A tryptophan, the only one in the chain, sits in a loop at the antibody-binding site on a TrkA-C domain-containing protein from Thermoanaerobacterium. The site also takes in strands rich in aliphatic side chains and a scattering of charged residues. Every structure and outcome described here is computed rather than measured.

The target sequence is: MANVDESDDVAKILFEMPVAVGSFVDGKKLKDIEWPHSCLVVGIKRGGKEIIPKGNTKILAGDYIVLLGNEKDVVDIKNNIRKMTEI

The starting antibody Fv is: VH: QVQLQESGPGLVKPSETLSLTCTVSGGSMSNHYWTWIRQPPGKGLEWIGYIFSQAYTNYNPSLKSRVTISVDTSKSQFSLKLSSVTAADTAVYYCATESYDVKSDDNGFDVWGHGTTVTVSS VL: DIQMTQSPSSVSASVGDRVTITCRASQGIDDTLAWYQQKPGKAPKLLIYAADDLASGVPSRFSGSGSGTDFTLTISSLQPEDFATYYCQQMELTSETFGQGTKVEIK

Here is the predicted structure of the unmutated complex.
């Protein structure tokens, strides 16, 4: 496990994951979710605007979660995130 | 707690590029929004933009076409480049930071540099 | 972009007065609003974050309230050191914006 922001010499990638209606994260605050240690939530896209992620920020259905992760981990990150964002 | 100090030329000619550096000391650069904010003489504060994790940037839409913010972690610095300056870019420029932690409450910009005055004059 | 409108632009008050400053967002920002104090020639200082949480070391005479679009900073009993300009800032969206400022002058 590596903190993405602490791995300066590893290739990093930004990607987005949609939030489904009724998923586990729908209506949850960022601080109440166990995020994979291999990624960082760096933004939430909602209605054409981007929200700065804070602990008290709620995720809503229809959001896209903007994630930053090491390129080598992206498949595992996506798999873990889908468990929380899909039905 | 980190400390911030701006540095760079105080005088820049119109049409040239303004270039400033903020030196970070007393802590790690990890998990922070590295931010530039400016204040024209006698006026209010204007957010310029930030960089997170050397890669994720967001800029004020009114400045976006002219702004680049970057990080050099080996020097514990982040920088601002603002191209094609005019007299309207005369201001005090501040670097500031906010900690990133999706497990805690918001903090706002709790650490600021002292500010550096940049005058754009022919 | 979210526009932040402060009122009043300035206020002149006596030591001990209750001073209230308002900040209105052009669209909802939940509680992601900060207040800053700035004295002449100095960098801004964070007073309030998350609309109503006091920053470390800020005297309890400062308080914040509001959510959504309408926010208030209150100084319950104005002190001589409170002479300054106060700014609100929305931190909900990535294009962060400040209000235009409110200057508090001591009579």
């Amino acid at each position: 496990m590596a903190n993405v922001d602490e791995s300066d010499d590893v290739a990093k990638i930004l990607f987005e994951m949609p939030v489904a209606v009724g998923s586990f994260v729908d209506g949850k605050k960022l601080k109440d979710i166990e995020w994979p240690h291999s990624c960082l939530v760096v933004g939430i896209k909602r209605g054409g605007k981007e929200i700065i992620p804070k602990g008290n920020t709620k995720i809503l259905a229809g959001d896209y979660i903007v994630l930053l992760g090491n390129e080598k981990d992206v498949v595992d990150i996506k798999n873990n995130i889908r468990k929380m964002t899909e039905i | 707690q980190v400390q911030l100090q701006e540095s760079g030329p105080g005088l820049v000619k119109p049409s040239e590029t303004l270039s400033l550096t903020c030196t970070v000391s007393g802590g790690s650069m990890s998990n922070h929004y590295w931010t530039w904010i400016r204040q024209p003489p006698g006026k209010g504060l204007e957010w310029i933009g930030y960089i997170f994790s050397q890669a994720y940037t967001n800029y004020n839409p009114s400045l976006k076409s002219r702004v680049t913010i970057s990080v050099d972690t080996s020097k514990s610095q982040f920088s601002l480049k603002l191209s094609s300056v005019t007299a309207a870019d005369t201001a005090v420029y501040y670097c500031a930071t906010e900690s990133y932690d999706v497990k805690s409450d918001d903090n706002g910009f709790d650490v600021w540099g002292h500010g550096t005055t940049v005058t754009v004059s022919s | 972009d979210i526009q932040m409108t402060q009122s009043p632009s300035s206020v002149s008050a006596s030591v001990g007065d209750r001073v209230t400053i308002t900040c209105r967002a052009s669209q909802g920002i939940d509680d992601t609003l900060a207040w800053y104090q700035q004295k002449p020639g100095k960098a801004p200082k964070l007073l309030i974050y998350a609309a109503d949480d006091l920053a470390s070391g800020v005297p309890s005479r400062f308080s914040g309230s509001g959510s959504g679009t309408d926010f208030t900073l209150t100084i319950s009993s104005l002190q001589p050191e409170d002479f300054a300009t106060y700014y609100c800032q929305q931190m909900e969206l990535t294009s962060e914006t400040f209000g235009q400022g409110t200057k508090v002058e001591i009579k």

Numbering is sequential along each chain. Antibody residues are marked HC (heavy chain) or LC (light chain), and unmarked residues belong to the target. Each variant is compared with the parent sequence, the best design up to that point.

The first variant combines HC S53V in CDR-H2 with HC D101E in CDR-H3. The serine hydrogen-bonds to D5 and K12, while the aspartate only grazes G55. Predicted affinity falls. The valine rests against L68 but cannot replace the hydroxyl's bonds, and the glutamate merely brushes M1. Those lost bonds are a plausible cause, although the two edits cannot be judged separately.

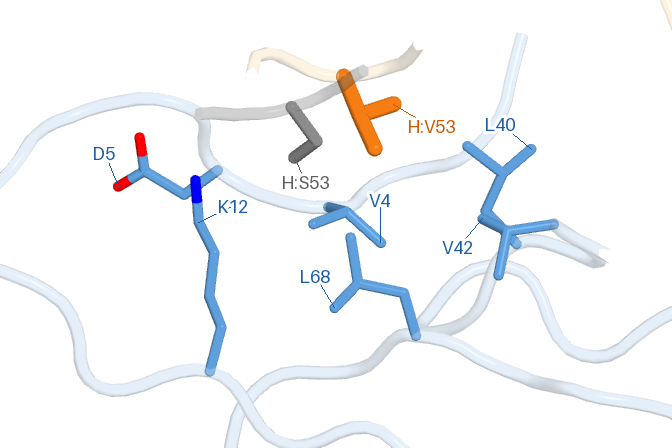
HC S53V near D5, K12 and L68, with the old side chain in gray, the new one in orange and target residues in blue. Throughout, dashed lines are the polar contacts of just the one model drawn; the text follows the consensus of the predictions, so the two can differ.

HC N31Q and HC S104K alter residues that hydrogen-bond through their backbones, the first to D5 and the second to G55. Predicted binding is unchanged. The glutamine gives up the D5 bond for glancing contacts, while the lysine keeps the G55 bond, which needs no particular side chain.

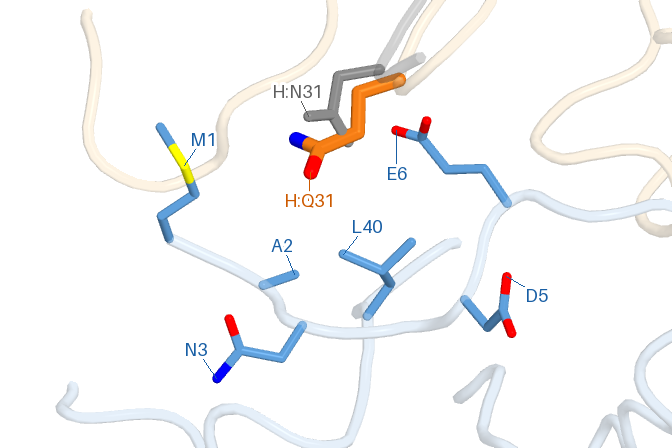
HC N31Q with A2, D5, E6 and L40.

HC V102Q replaces a CDR-H3 valine that lies against L30 and shares a backbone hydrogen bond with K31. The variant scores level with the parent sequence. Glutamine keeps both contacts, reaches W35 and L40, and bonds to the C39 backbone. Losses elsewhere, including the bond from HC S104 to G55, may offset these gains.

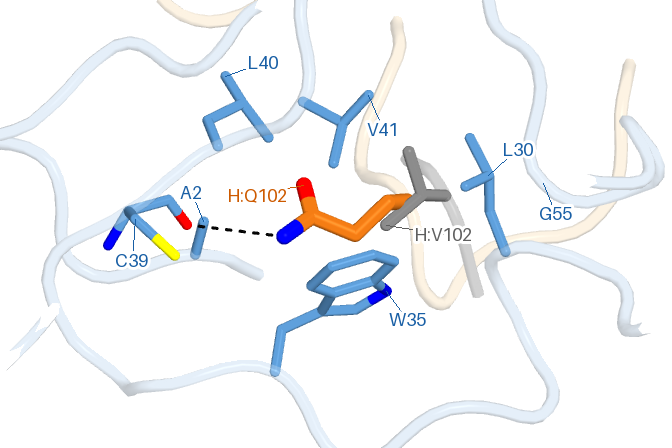
HC V102Q among L30, W35, C39 and L40.

HC M29F changes a CDR-H1 residue at the fringe of D5, and LC E92G changes a CDR-L3 residue whose backbone pairs with I52. Together they are predicted to impair binding. The phenylalanine finds no lasting contact, and the glycine loses the backbone bond. Glycine's flexibility may loosen the loop, or the ring may disturb CDR-H1, since HC N31 and HC S53 both let go of D5.

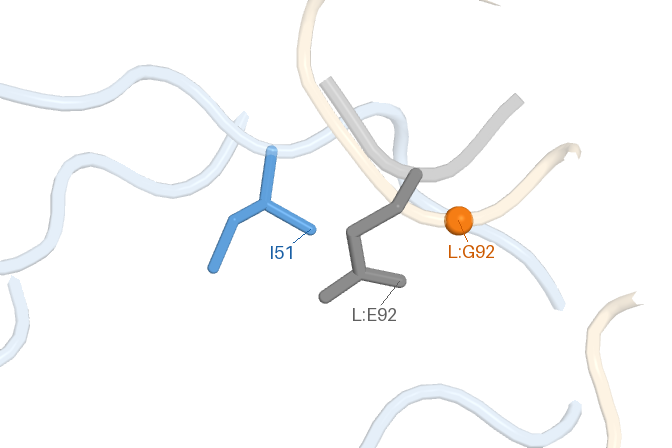
LC E92G beside I51.

HC K103Y edits a CDR-H3 lysine that forms a salt bridge with E34, leans on K31 and hydrogen-bonds to the backbones of K31 and I33. Predicted affinity rises, and the edit enters the parent sequence. Tyrosine packs against K31 and W35 and bonds to the backbones of I33 and W35. A broad ring that both covers nonpolar surface and offers a hydroxyl is probably worth more here than a salt bridge competing with water.

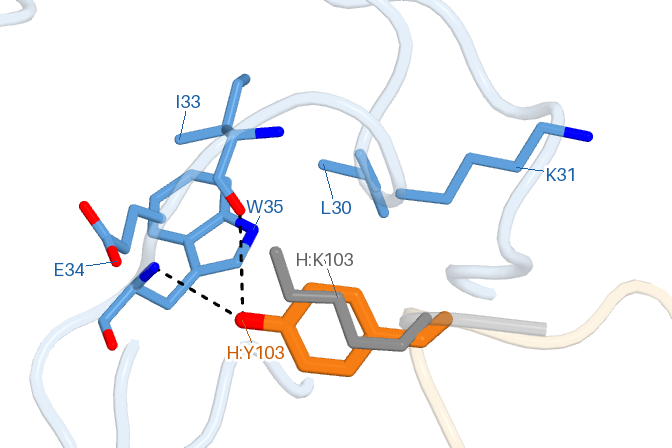
HC K103Y with K31, I33, E34 and W35.

HC V102Q is now tried next to the tyrosine, with the valine still touching L30 and pairing with the K31 backbone. The edit is computed to be neutral. Glutamine again adds W35, L40 and the C39 backbone, but burying a polar amide may cost about as much as these contacts return.

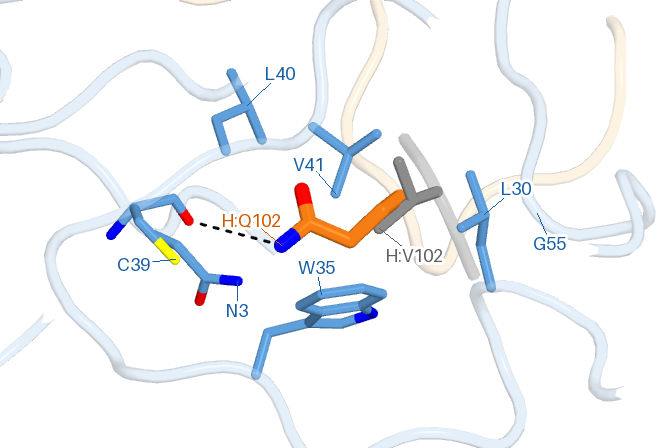
HC V102Q with L30, W35, C39 and L40.

HC D101M replaces the aspartate that lightly touches G55. Predicted binding is reduced. Methionine gains a backbone hydrogen bond with G55, but HC Y103 loses its K31 packing and its bond to W35, and HC D105 loses a bond to N56. The aspartate may help shape CDR-H3 so that its neighbors can engage.

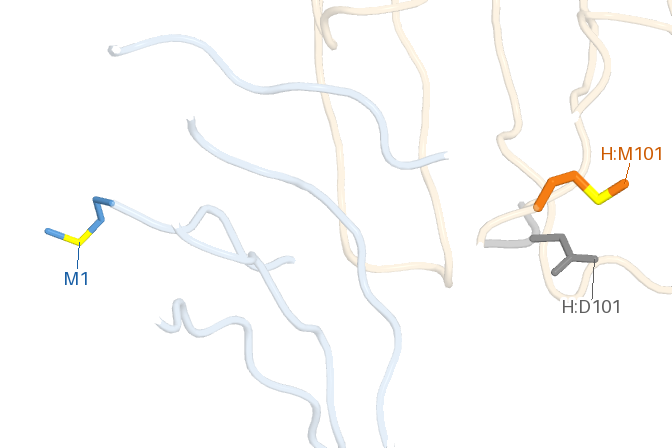
HC D101M with the target's M1.

LC E96Q removes the charge from a CDR-L3 glutamate lying against I52. This is computed to be favorable, and the edit is carried forward. Glutamine makes the same contact, so packing alone does not explain the gain. A neutral amide is probably easier than a carboxylate to strip of water beside an isoleucine.

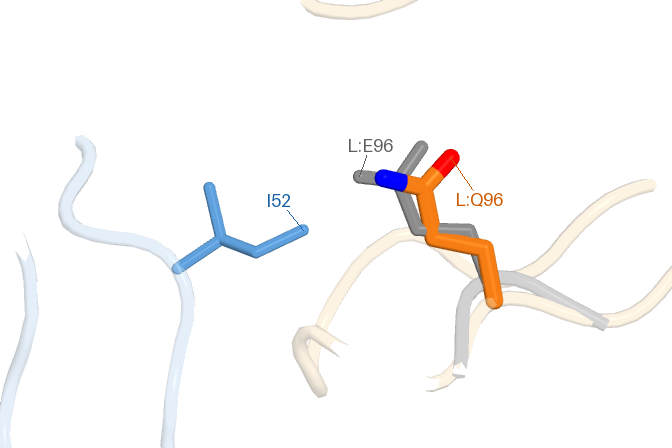
LC E96Q next to I52.

LC Q96R then puts a positive charge where the glutamine meets I52. The variant scores below the parent sequence. Arginine still reaches I52 but comes close to the like charge of K54. With glutamine ahead of both charged residues, this position appears to prefer neutrality.

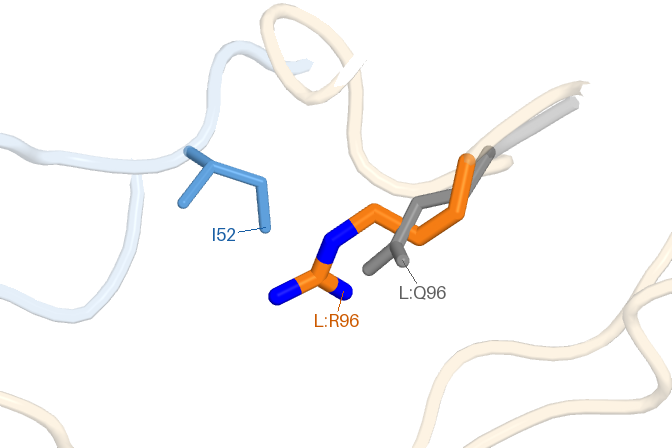
LC Q96R next to I52.

LC T32S trims a methyl group from a CDR-L1 residue that just reaches K54. Predicted affinity holds steady. Serine is equally peripheral, and K54 exchanges its salt bridge with HC E98 for a bond to the LC M91 backbone, perhaps an even trade.

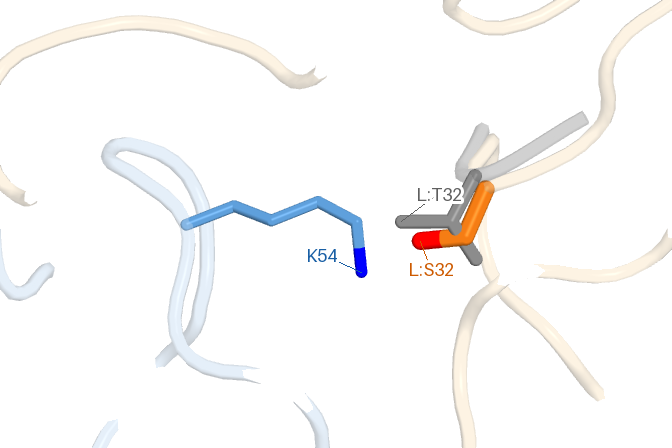
LC T32S near K54.

LC D31L makes the adjacent residue, in faint contact with N56, hydrophobic. There is no clear change in predicted binding. Leucine has no stable target partner, so its nonpolar surface presumably goes unused.

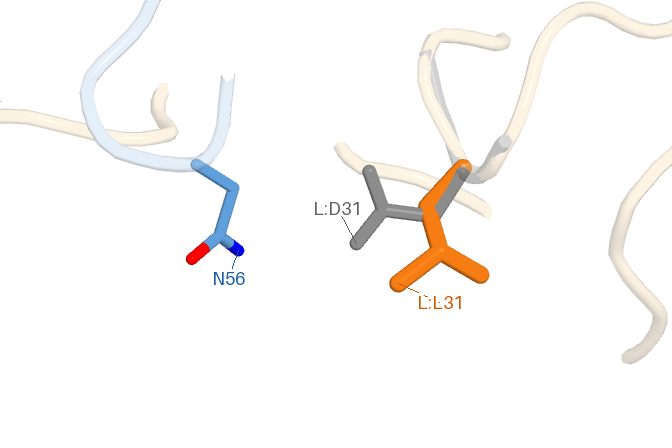
LC D31L near N56.

HC V102Q returns in the parent sequence carrying LC Q96, where the valine nestles against L30 and W35. The two sequences score about alike. Glutamine now contacts W35 and L40 and bonds to the backbones of C39 and V41, but leaves L30. This position seems to accept either side chain, and a richer set of contacts does not by itself raise predicted affinity.

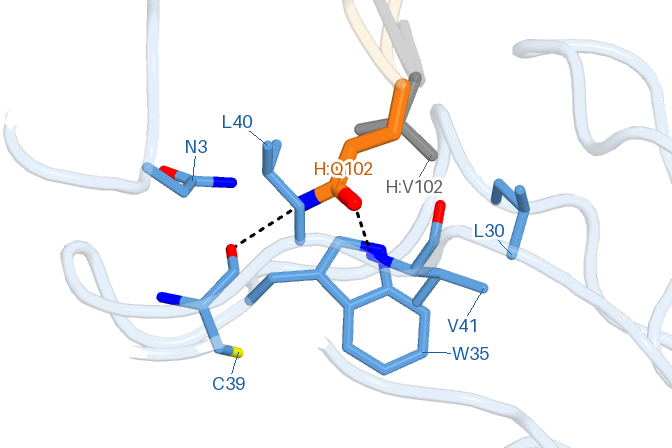
HC V102Q with L30, W35, C39, L40 and V41.

HC A55I enlarges a CDR-H2 alanine that has no consistent target contact. It comes with LC T94V, at a CDR-L3 threonine that pairs with the E50 backbone and lies against E50 and I52. The pair is predicted to improve binding, and both edits are kept. Isoleucine settles onto K12, I13, L14 and L68, while valine, nearly the same shape as threonine, preserves the old contacts. Covering this largely nonpolar patch is a likely benefit, but neither edit is tested alone.

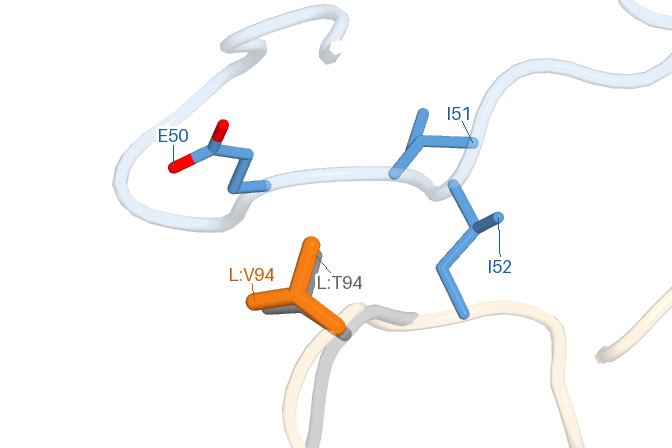
LC T94V alongside E50, I51 and I52.

HC Y56H alters a CDR-H2 tyrosine that rests on L14 and V42 and hydrogen-bonds to E50. Predicted binding is essentially unchanged, and tyrosine stays. Histidine keeps the packing without the hydrogen bond, suggesting that the ring matters more than the hydroxyl.

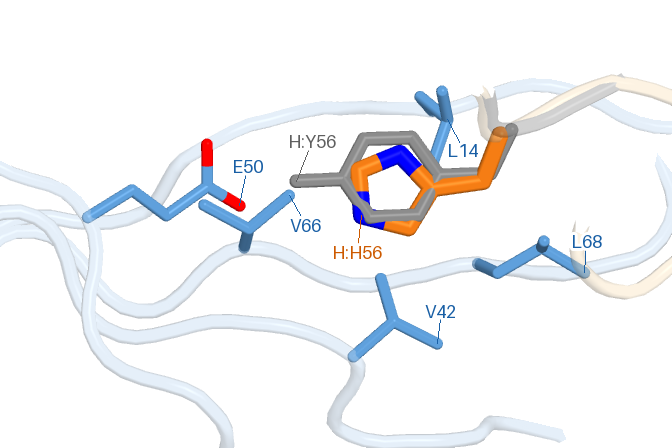
HC Y56H with L14, V42 and E50.

HC Y103D replaces the tyrosine that engages K31, I33 and W35, while LC V94T restores the threonine beside E50 and I52. Predicted affinity drops. Threonine matches the valine's contacts, but aspartate retains only a slight touch on K31, and HC D105 and HC D106 lose contacts with N56 and K54. Removing the ring is the likelier cause, consistent with the earlier gain from tyrosine, although the threonine may contribute.

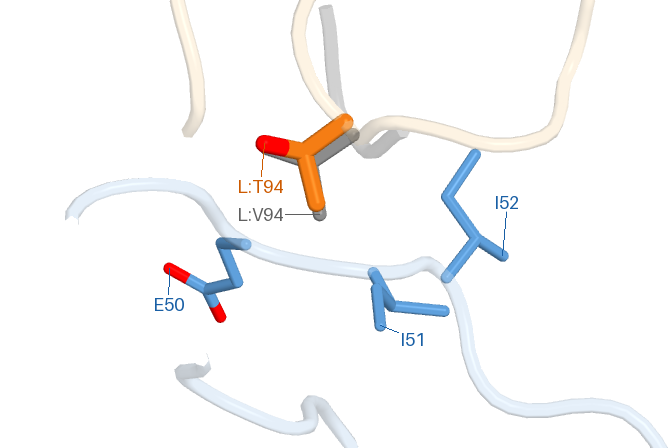
LC V94T alongside E50, I51 and I52.

The best design overall carries HC A55I, HC K103Y, LC T94V and LC E96Q. Its predicted binding is far better than that of the starting antibody, and its interface is modelled with confidence.

The final sequence is: VH: QVQLQESGPGLVKPSETLSLTCTVSGGSMSNHYWTWIRQPPGKGLEWIGYIFSQIYTNYNPSLKSRVTISVDTSKSQFSLKLSSVTAADTAVYYCATESYDVYSDDNGFDVWGHGTTVTVSS VL: DIQMTQSPSSVSASVGDRVTITCRASQGIDDTLAWYQQKPGKAPKLLIYAADDLASGVPSRFSGSGSGTDFTLTISSLQPEDFATYYCQQMELVSQTFGQGTKVEIK

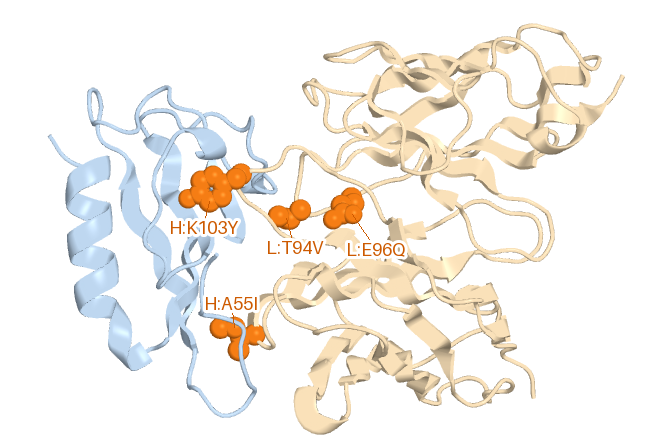
The final complex, with the target in pale blue, the antibody in pale orange and side chains that differ from the start as orange spheres.

For this target, the predictions favor nonpolar cover over the strands, bordered by hydrogen bonds. HC F52 and HC Y100 lie on L40, a ring at HC 56 covers L14 and V42, and isoleucine at HC 55 reaches L14 and L68. At HC 103, a tyrosine spanning K31 and W35 is the preferred residue. The patch around I52 suits uncharged partners: glutamine at LC 96 and, less certainly, valine at LC 94. The polar contacts of the best model include HC S53 with D5 and K12, salt bridges from HC E98 to K54 and from HC D105 to K31, and backbone pairing from LC 92 and LC 94 to I52 and E50.

The predictions disfavor charge at LC 96, especially a positive one near K54, and methionine in place of HC D101. Valine at HC 53, glutamate at HC 101, aspartate at HC 103, phenylalanine at HC 29 and glycine at LC 92 also warrant caution, though each is seen only alongside another edit. The substitutions tried at HC 102, LC 31 and LC 32 make little computed difference.